Engineer: The target is an archaeal flavin reductase-like domain-containing protein, and the binder is a 93-residue minibinder.

Target sequence: MNNNPKQNVIEFLERCVVYANESIHRKTERGEDEKEISRWEAYRDFTAYASEEVSRGELDDWFNSESEEIFSLNSHPEVINIDDMSHSERSRWLSAIISPRPLVLVSTVSNEGNRNLAPMSSVSVVSNSPPLIGMSLSSNREGKPRDTLLNLKETKKATLAILSANTESASMVEKTAMPLPRNESEWSGIEDTKTIPNGLQAPSLAIAAIETTLVESHKLPLDSVAEWVILKVDSIIAPTSTSLEEIEGVSKIGQIANFLLGGHQSNGWSQEINDYQSN

Starting design: MSEIEKLFEKLLKQLDRYFKADEEEQDKVIEEIMDTAFELVQLYNPEDREWLYRLARRSKNPADKVILKYFLEKGEFIRKDEFYFEGGDEDED

The two are predicted to dock like this:
């Protein structure tokens, strides 16, 4: 529906008047109850009056986007039972509610030198002192650990690449998420890379990279197929002369719903808050 | 699900069908819409208005929202057997 909503309403109401007139005619010819006919006459007159109000522009304010009310629990809260959902439905709900999530490309290498690059969005800074990043690594759809986890356990090192929010970054995320035959690497389609001090690589388009060391891993409970890893931040790599303010100002690519990438971006609301924990 | 909820959901689906249909199907759907709206107005309680508006926001079609809002705000006149426009009066002289 890309048409004029006002005209659509006028046409709808005019057709409703026609229907009401036909109904009144049929009921009158059948000799139906006069009280019922009178109710239909009132309905027709009401609808005709509505059509005229819309046509005169008296309801034009109703066609503006109302300042969209933000729904809340103040209305009619309901319990949504997540245990009855399929895996796909559950994933969609959780991703829509717990959003935005950061997204990084995780670069690792095996003991044999096989390189891997994969996108991860179950990732968070979980401590500042010491600086730790937590990350959840699920098994693939075949129930086997992902190469990222295997490589982390073997070589203990990962580089996390941070991408700006744009189409080029989104294309790279999608490419690195593709299932590939075992003898191919996600790196094979990435022409511009940069070797960083830990010996791993990051895409040259990354705005920053984080060098990390694996310090802990364990399976998540309740028969989860995911493993939790804790990464110690060893260093941050950024372009020469890049300031913290410049990094803060760049919209970073993240996951905002299942199969939807976006940035934390500029048209959004923000507010500074007090640092009540200083001192 | 309550009867008013069922009728309201039905009305939303009928409006969506109307705006997606060709002209011939639109005429048929109009009959269904008016029957449903008439029943909804008879069961409607002013205390339900705000809650029903929130359900109407599920539609992405602005025309649907306006039509539903109009029925919810002005449909009470149909229910009362009294229909006032400009100076109408209940009592006859």
């Amino acid at each position: 529906m890309n048409n004029n909503p006002k005209q659509n309403v006028i046409e709808f109401l005019e057709r409703c008047v026609v229907y009401a007139n036909e109904s009144i005619h049929r009921k009158t010819e059948r000799g139906e109850d006069e009280k019922e006919i009178s109710r239909w006459e009132a309905y027709r007159d009401f609808t005709a009056y509505a059509s005229e109000e819309v046509s005169r522009g008296e309801l034009d304010d109703w066609f503006n986007s109302e300042s969209e009310e933000i729904f809340s629990l103040n209305s009619h809260p309901e319990v949504i039972n997540i245990d009855d959902m399929s895996h796909s439905e559950r994933s969609r709900w959780l991703s829509a509610i717990i959003s935005p999530r950061p997204l990084v490309l995780v670069s690792t290498v095996s003991n044999e030198g096989n390189r891997n690059l994969a996108p991860m969005s179950s990732v968070s800074v979980v401590s500042n002192s010491p600086p730790l990043i937590g990350m959840s690594l699920s098994s693939n759809r075949e129930g086997k650990p992902r190469d990222t986890l295997l490589n982390l356990k073997e070589t203990k090192k990962a580089t996390l690449a941070i991408l700006s929010a744009n189409t080029e970054s989104a294309s790279m995320v999608e490419k690195t998420a593709m299932p590939l035959p075992r003898n191919e690497s996600e790196w094979s389609g990435i022409e511009d890379t940069k070797t960083i001090p830990n010996g791993l690589q990051a895409p040259s388009l990354a705005i920053a990279a984080i060098e990390t060391t694996l310090v802990e891993s364990h399976k998540l409970p309740l028969d989860s197929v995911a493993e939790w890893v804790i990464l110690k931040v060893d260093s941050i790599i950024a372009p020469t002369s890049t300031s913290l303010e410049e990094i803060e100002g760049v919209s970073k690519i993240g996951q905002i719903a299942n199969f939807l990438l976006g940035g934390h971006q500029s048209n959004g609301w923000s507010q500074e808050i007090n640092d009540y924990q200083s001192n | 699900m309550s009867e008013i909820e069922k009728l309201f959901e039905k009305l939303l689906k009928q409006l969506d069908r109307y705006f997606k249909a060709d002209e011939e199907e639109q005429d048929k759907v109009i009959e269904e819409i008016m029957d449903t709206a008439f029943e909804l107005v008879q069961l409607y309680n002013p205390e339900d208005r705000e809650w029903l508006y929130r359900l109407a926001r599920r539609s992405k079609n602005p025309a649907d929202k306006v039509i539903l809002k109009y029925f919810l705000e002005k449909g009470e006149f149909i229910r009362k057997d009294e229909f006032y426009f400009e100076g109408g009066d209940e009592d006859e002289d």

How does the binder sit?

Analyst: It lies across a helical, aromatic-rich surface. Binder helices 1 and 2 surround target F12, and helix 2 runs on past target R15, C16, Y19, W40 and Y43. Binder helix 4 covers target V9, F46, W62 and F63. All structures and outcomes here are model predictions, plausible but unconfirmed by measurement. Each trial is compared with the template, meaning the best design so far.

Engineer: What happens with K69→V and Y70→V, in helix 4?

Analyst: Predicted binding is about the same. Valine at 69 touches target W62, as the lysine does. Binder Y70 spans target F46, A50, L59 and W62 and hydrogen-bonds to E53, whereas valine reaches only A50. New contacts, from binder R57 to target W62 and binder P62 to target F63, may offset that. The template stays.

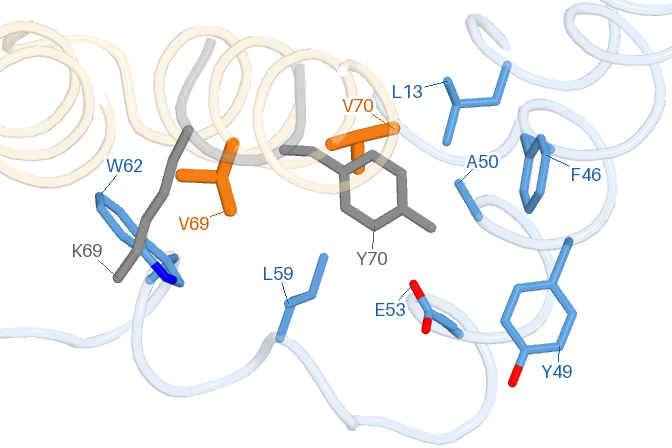
Y70→V and K69→V near target F46, A50, E53 and W62, with old side chains gray, new ones orange and target residues blue. Dashes in these pictures mark polar contacts in a single prediction; the text goes by what most predictions agree on, which may be fewer bonds.

Engineer: And Q26→K in helix 2, with Y70→W?

Analyst: The modelled interface holds level, so neither is kept. Lysine still lies against target R15 but lacks the glutamine's hydrogen bond. Tryptophan retains target F46 and A50 and adds L13, while giving up L59, W62 and E53. Position 70 seems to tolerate quite different sizes.

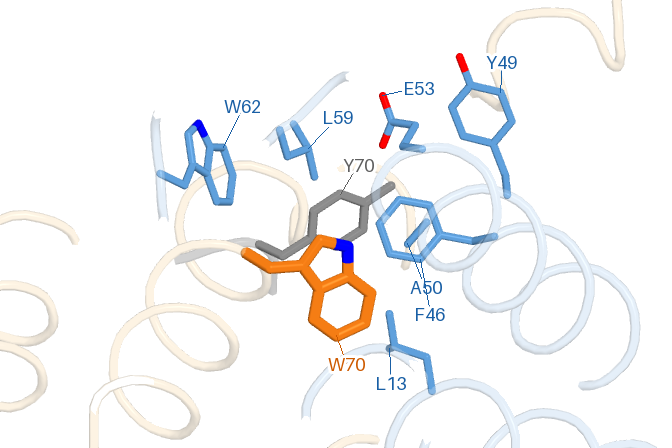
Y70→W among target L13, F46, A50 and W62.

Engineer: What about F85→I, in a binder loop?

Analyst: It is computed to be neutral and is not adopted. The phenylalanine rests on target F46 and Y49, and isoleucine finds no lasting partner, which suggests this contact contributes little.

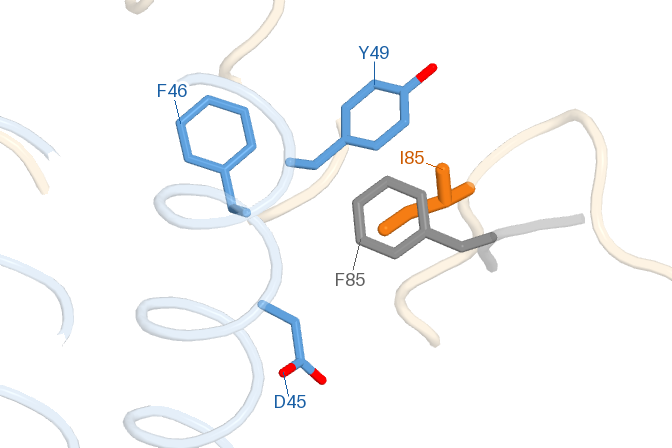
F85→I beside target F46 and Y49.

Engineer: How do A63→M and Y70→F fare, in helix 4?

Analyst: The pair is predicted to bind worse and is dropped. Methionine presses against target P5, N8 and V9, which alanine only grazes. Phenylalanine lacks the hydroxyl that bonds to target E53 and retains only A50. The binder moves, parting its F19 from target N8 and its P62 from target P5. Since other replacements at 70 also lose that bond without a net cost, crowding at 63 is a plausible cause, though it is not tested alone.

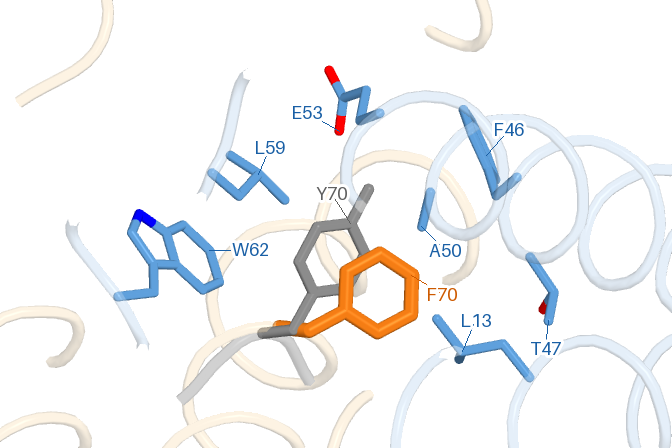
Y70→F near target F46, A50 and E53.

Engineer: What does E50→K do, in helix 3?

Analyst: The modelled interface deteriorates, and the template stands. Neither side chain touches the target consistently, so local contacts don't explain it. The binder does settle differently after the charge reversal: its Y70 and E73 leave target W62, although its K65 arrives there.

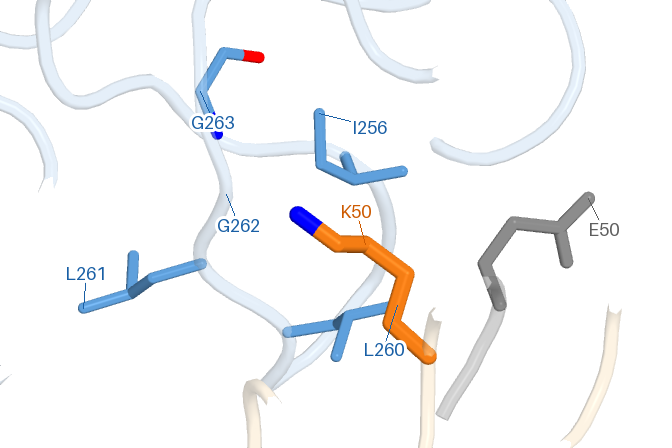
E50→K near target I256, L260 and L261, with the old binder overlaid on the new pose.

Engineer: And F83→Y, in the loop?

Analyst: By the model, binding is about as likely as before. Neither ring engages the target steadily, so the added hydroxyl has no evident job. Phenylalanine stays.

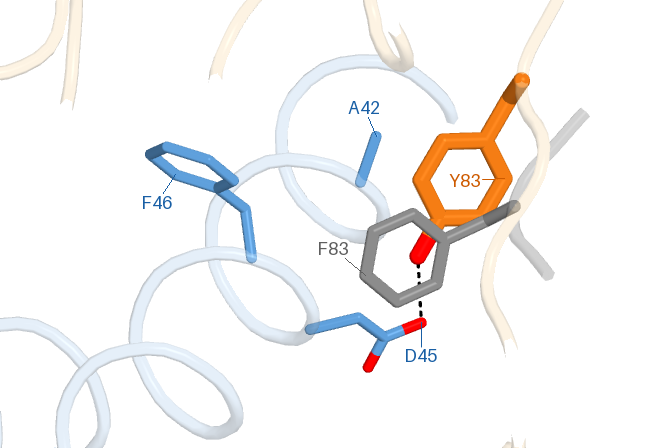
F83→Y near target A42, D45 and F46.

Engineer: What comes of M34→Y, in helix 2?

Analyst: Predicted binding is stronger. Methionine sits among target C16, Y19, W40 and Y43. Tyrosine gives up Y19, keeps the others, extends to A20 and T47, and hydrogen-bonds to T47 and the backbone of C16. The ring probably fills this hollow more completely, while its hydroxyl finds polar partners within. This becomes the template.

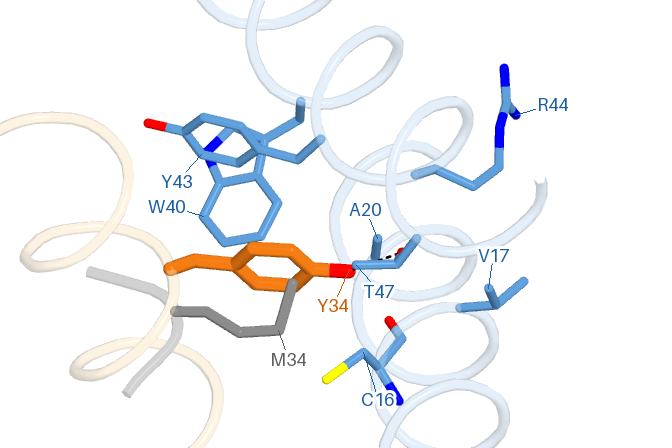
M34→Y among target C16, A20, W40, Y43 and T47.

Engineer: What about I30→D, one helical turn away?

Analyst: It is computed to be strongly unfavorable and is rejected. Isoleucine lies against target R15, C16 and Y19. With aspartate, the model cannot place the binder reliably, so there are no new contacts to read. A carboxylate may be too costly to bury here, even near an arginine.

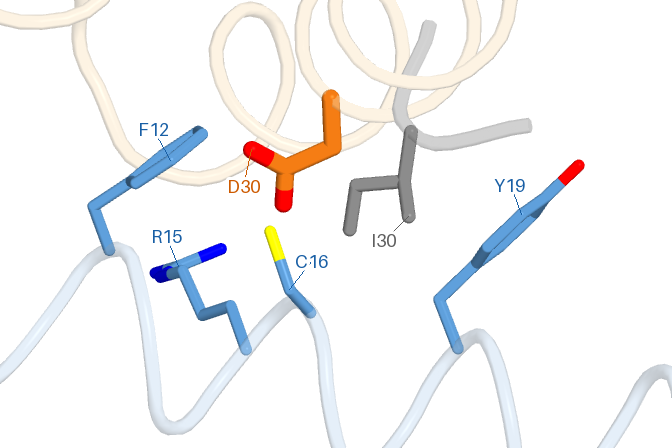
I30→D near target F12, R15, C16 and Y19.

Engineer: How about Y18→E in helix 1, with W51→Y in helix 3?

Analyst: This design is much less likely to bind, by the model. Glutamate keeps the tyrosine's contact with target F12 and forms a salt bridge with R15. Tyrosine at 51 touches target H76, where tryptophan has no regular partner. But the binder repositions: its D27 loses a salt bridge with target R15 and approaches the like-charged target E22, and its Y34 loses target A20 and the bond to C16. The new bridge may simply displace an existing one, but the replacements cannot be separated. Both are dropped.

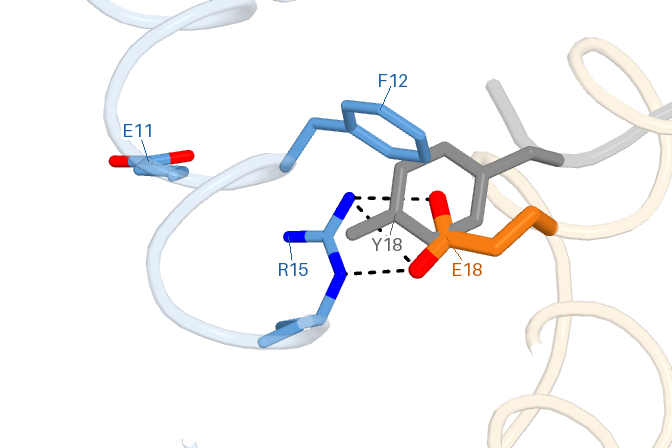
Y18→E beside target E11, F12 and R15.

Engineer: And F38→I, in helix 2?

Analyst: Predicted binding is far weaker. In the template, the phenylalanine touches target Y43 and F46, while isoleucine reaches only Y43. A shorter, branched side chain apparently cannot substitute for a flat ring against these aromatics. F38 remains.

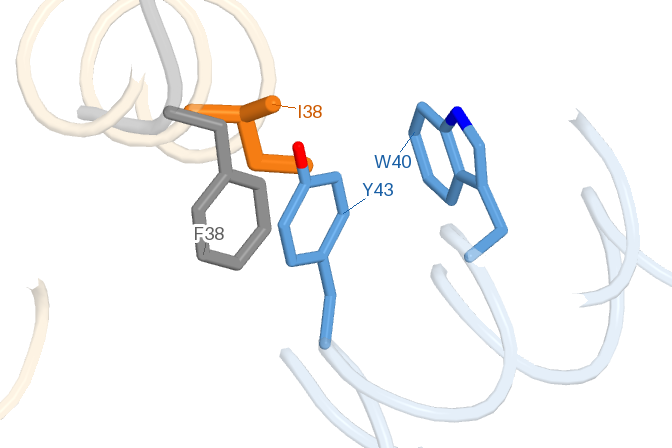
F38→I beside target W40 and Y43, with the old binder overlaid on the new pose.

Engineer: What happens with D27→N, in the same helix?

Analyst: The modelled interface improves, making this the template. The salt bridge with target R15 becomes a hydrogen bond, and binder Q26 gains contact with that arginine. An amide may suit the spot because it holds R15 without bringing negative charge toward target E22.

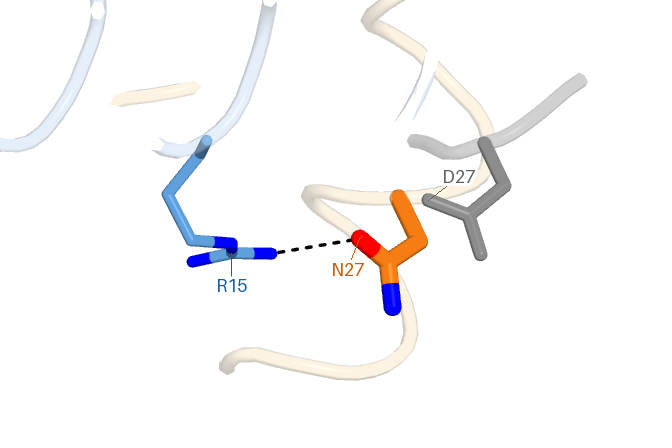
D27→N beside target R15.

Engineer: What about E73→S, in helix 4?

Analyst: It is predicted to bind much worse and is not kept. Glutamate lies along target W62, which serine scarcely reaches. Binder K74 also loses target F46, though binder F77 picks it up, and binder R57 loses a hydrogen bond to the backbone of target E69. Length may matter here, but the W62 contact cannot be the whole explanation, since it also disappears in the neutral first trial.

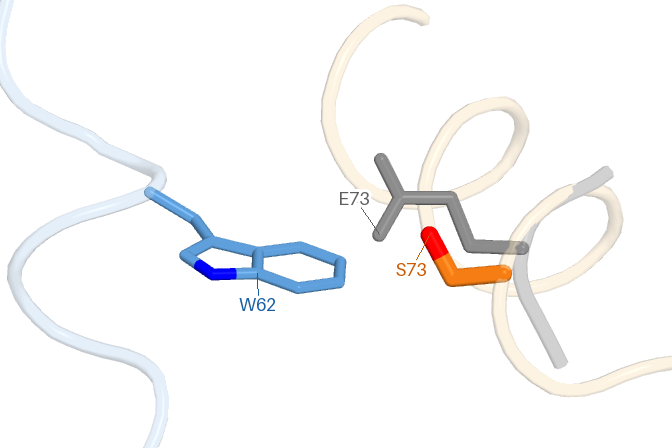
E73→S beside target W62.

Engineer: And F71→L, nearby?

Analyst: Predicted binding weakens sharply, so the template stays. Phenylalanine touches target F46, while leucine has no persistent contact. The binder changes position, and its Y34 loses target A20, T47 and the bond to C16. The ring at 71 probably helps hold the arrangement that seats Y34.

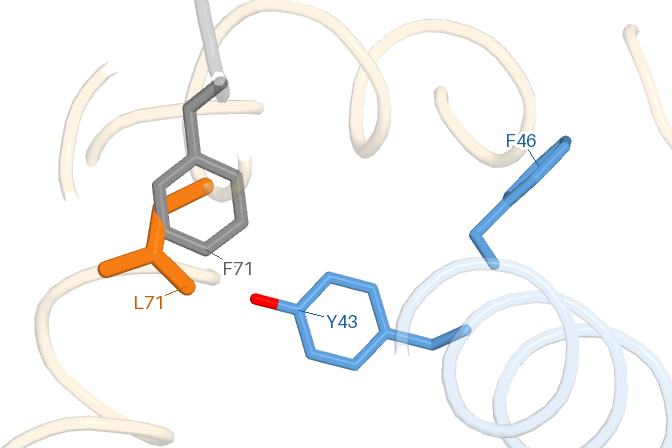
F71→L near target Y43 and F46.

Engineer: What does P62→N do, in helix 4?

Analyst: The modelled interface is essentially unchanged in quality. Both side chains touch target P5, so that contact does not seem to need proline. Binder E50 gains a hydrogen bond to the backbone of target S72 without evident benefit. The replacement is not carried forward.

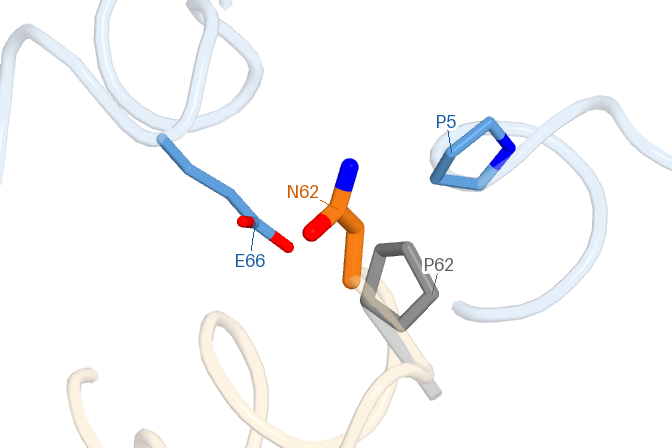
P62→N near target P5 and E66.

Engineer: How do I33→V in helix 2 and V66→Y in helix 4 fare?

Analyst: Together they are computed to be unfavorable, and both are discarded. Shortening 33 nearly removes its contact with target F12. Tyrosine at 66 keeps target W62 and F63, trades V9 for P5, and hydrogen-bonds to the W62 backbone, while binder E73 loses that tryptophan. Either thinner cover over F12 or excess bulk at 66 could be responsible.

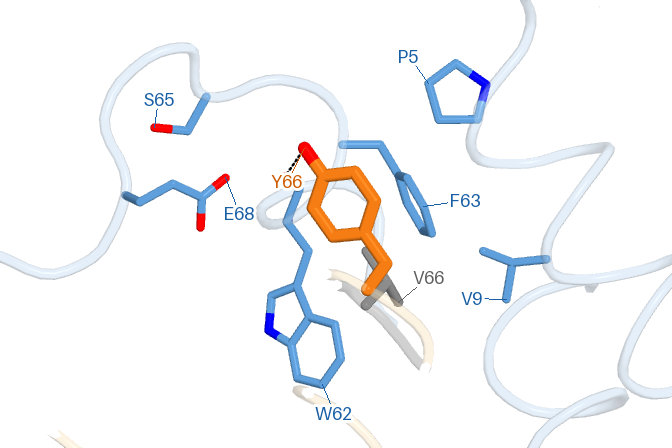
V66→Y among target P5, V9, W62 and F63.

Engineer: And I30→S in helix 2, with K69→M in helix 4?

Analyst: This design is more likely to bind, by the model, and becomes the template. Serine keeps target R15 and exchanges C16 and Y19 for F12. Methionine touches target W62 as lysine does, but without a charge. The binder resettles, bringing its Y18 into a hydrogen bond with target R15, while its L15 leaves target F12 and its E31 loses a bond to target Y19 and nears target E22. Neither replacement can take the credit alone. Still, position 30 evidently need not be large and hydrophobic, which fits charge being the trouble with aspartate.

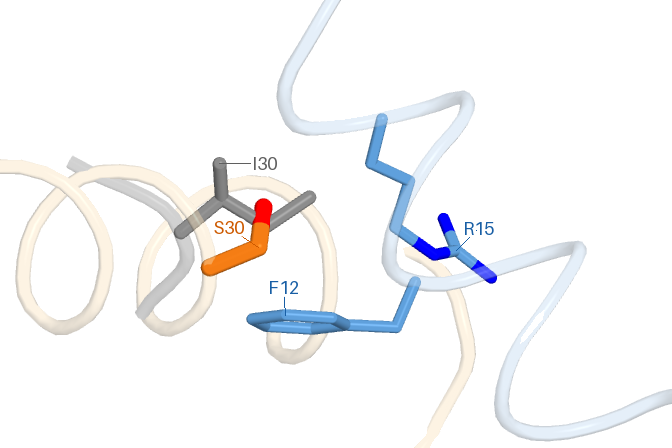
I30→S beside target F12 and R15, with the old binder overlaid on the new pose.

Engineer: Which design is best overall?

Analyst: That one, carrying D27→N, I30→S, M34→Y and K69→M. It is predicted to bind far better than the start, with a confidently modelled interface.

Final design: MSEIEKLFEKLLKQLDRYFKADEEEQNKVSEEIYDTAFELVQLYNPEDREWLYRLARRSKNPADKVILMYFLEKGEFIRKDEFYFEGGDEDED

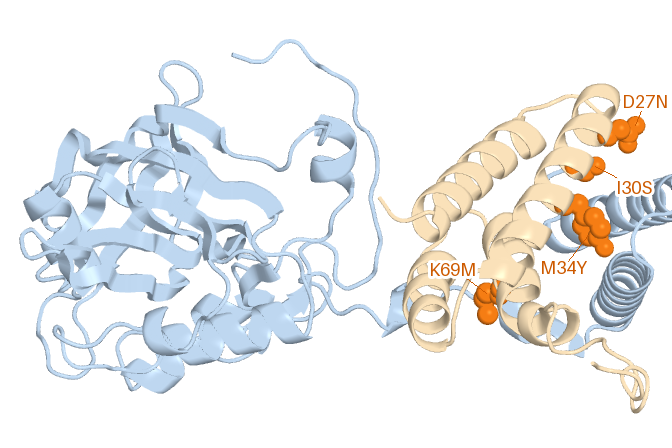
The whole final complex, with the target pale blue, the binder pale orange and side chains that differ from the start as orange spheres.

Engineer: So what does this target want from a binder?

Analyst: The predictions favor an aromatic center. Binder Y34 fills the hollow lined by target C16, A20, W40, Y43 and T47, and in the final design hydrogen-bonds to T47 and the backbones of Y43 and R44. Binder F38 and F71 flank target Y43, and replacing either ring with an aliphatic side chain is computed to be very costly.

Around target R15, the model favors neutral hydrogen-bonding partners, as in binder Y18, Q26 and N27, with a small uncharged residue accepted at 30. Target W62 is covered by binder V66, M69 and E73, the last favored over a short serine. Binder positions 62, 70, 83 and 85 appear more forgiving.

The predictions argue against aspartate at binder position 30 and lysine at 50. More tentatively, because these come only in pairs, they argue against an acid at 18, a smaller residue at 33 and added bulk at 63 or 66. They also give little reward to a new salt bridge or hydrogen bond when the surrounding packing is disturbed.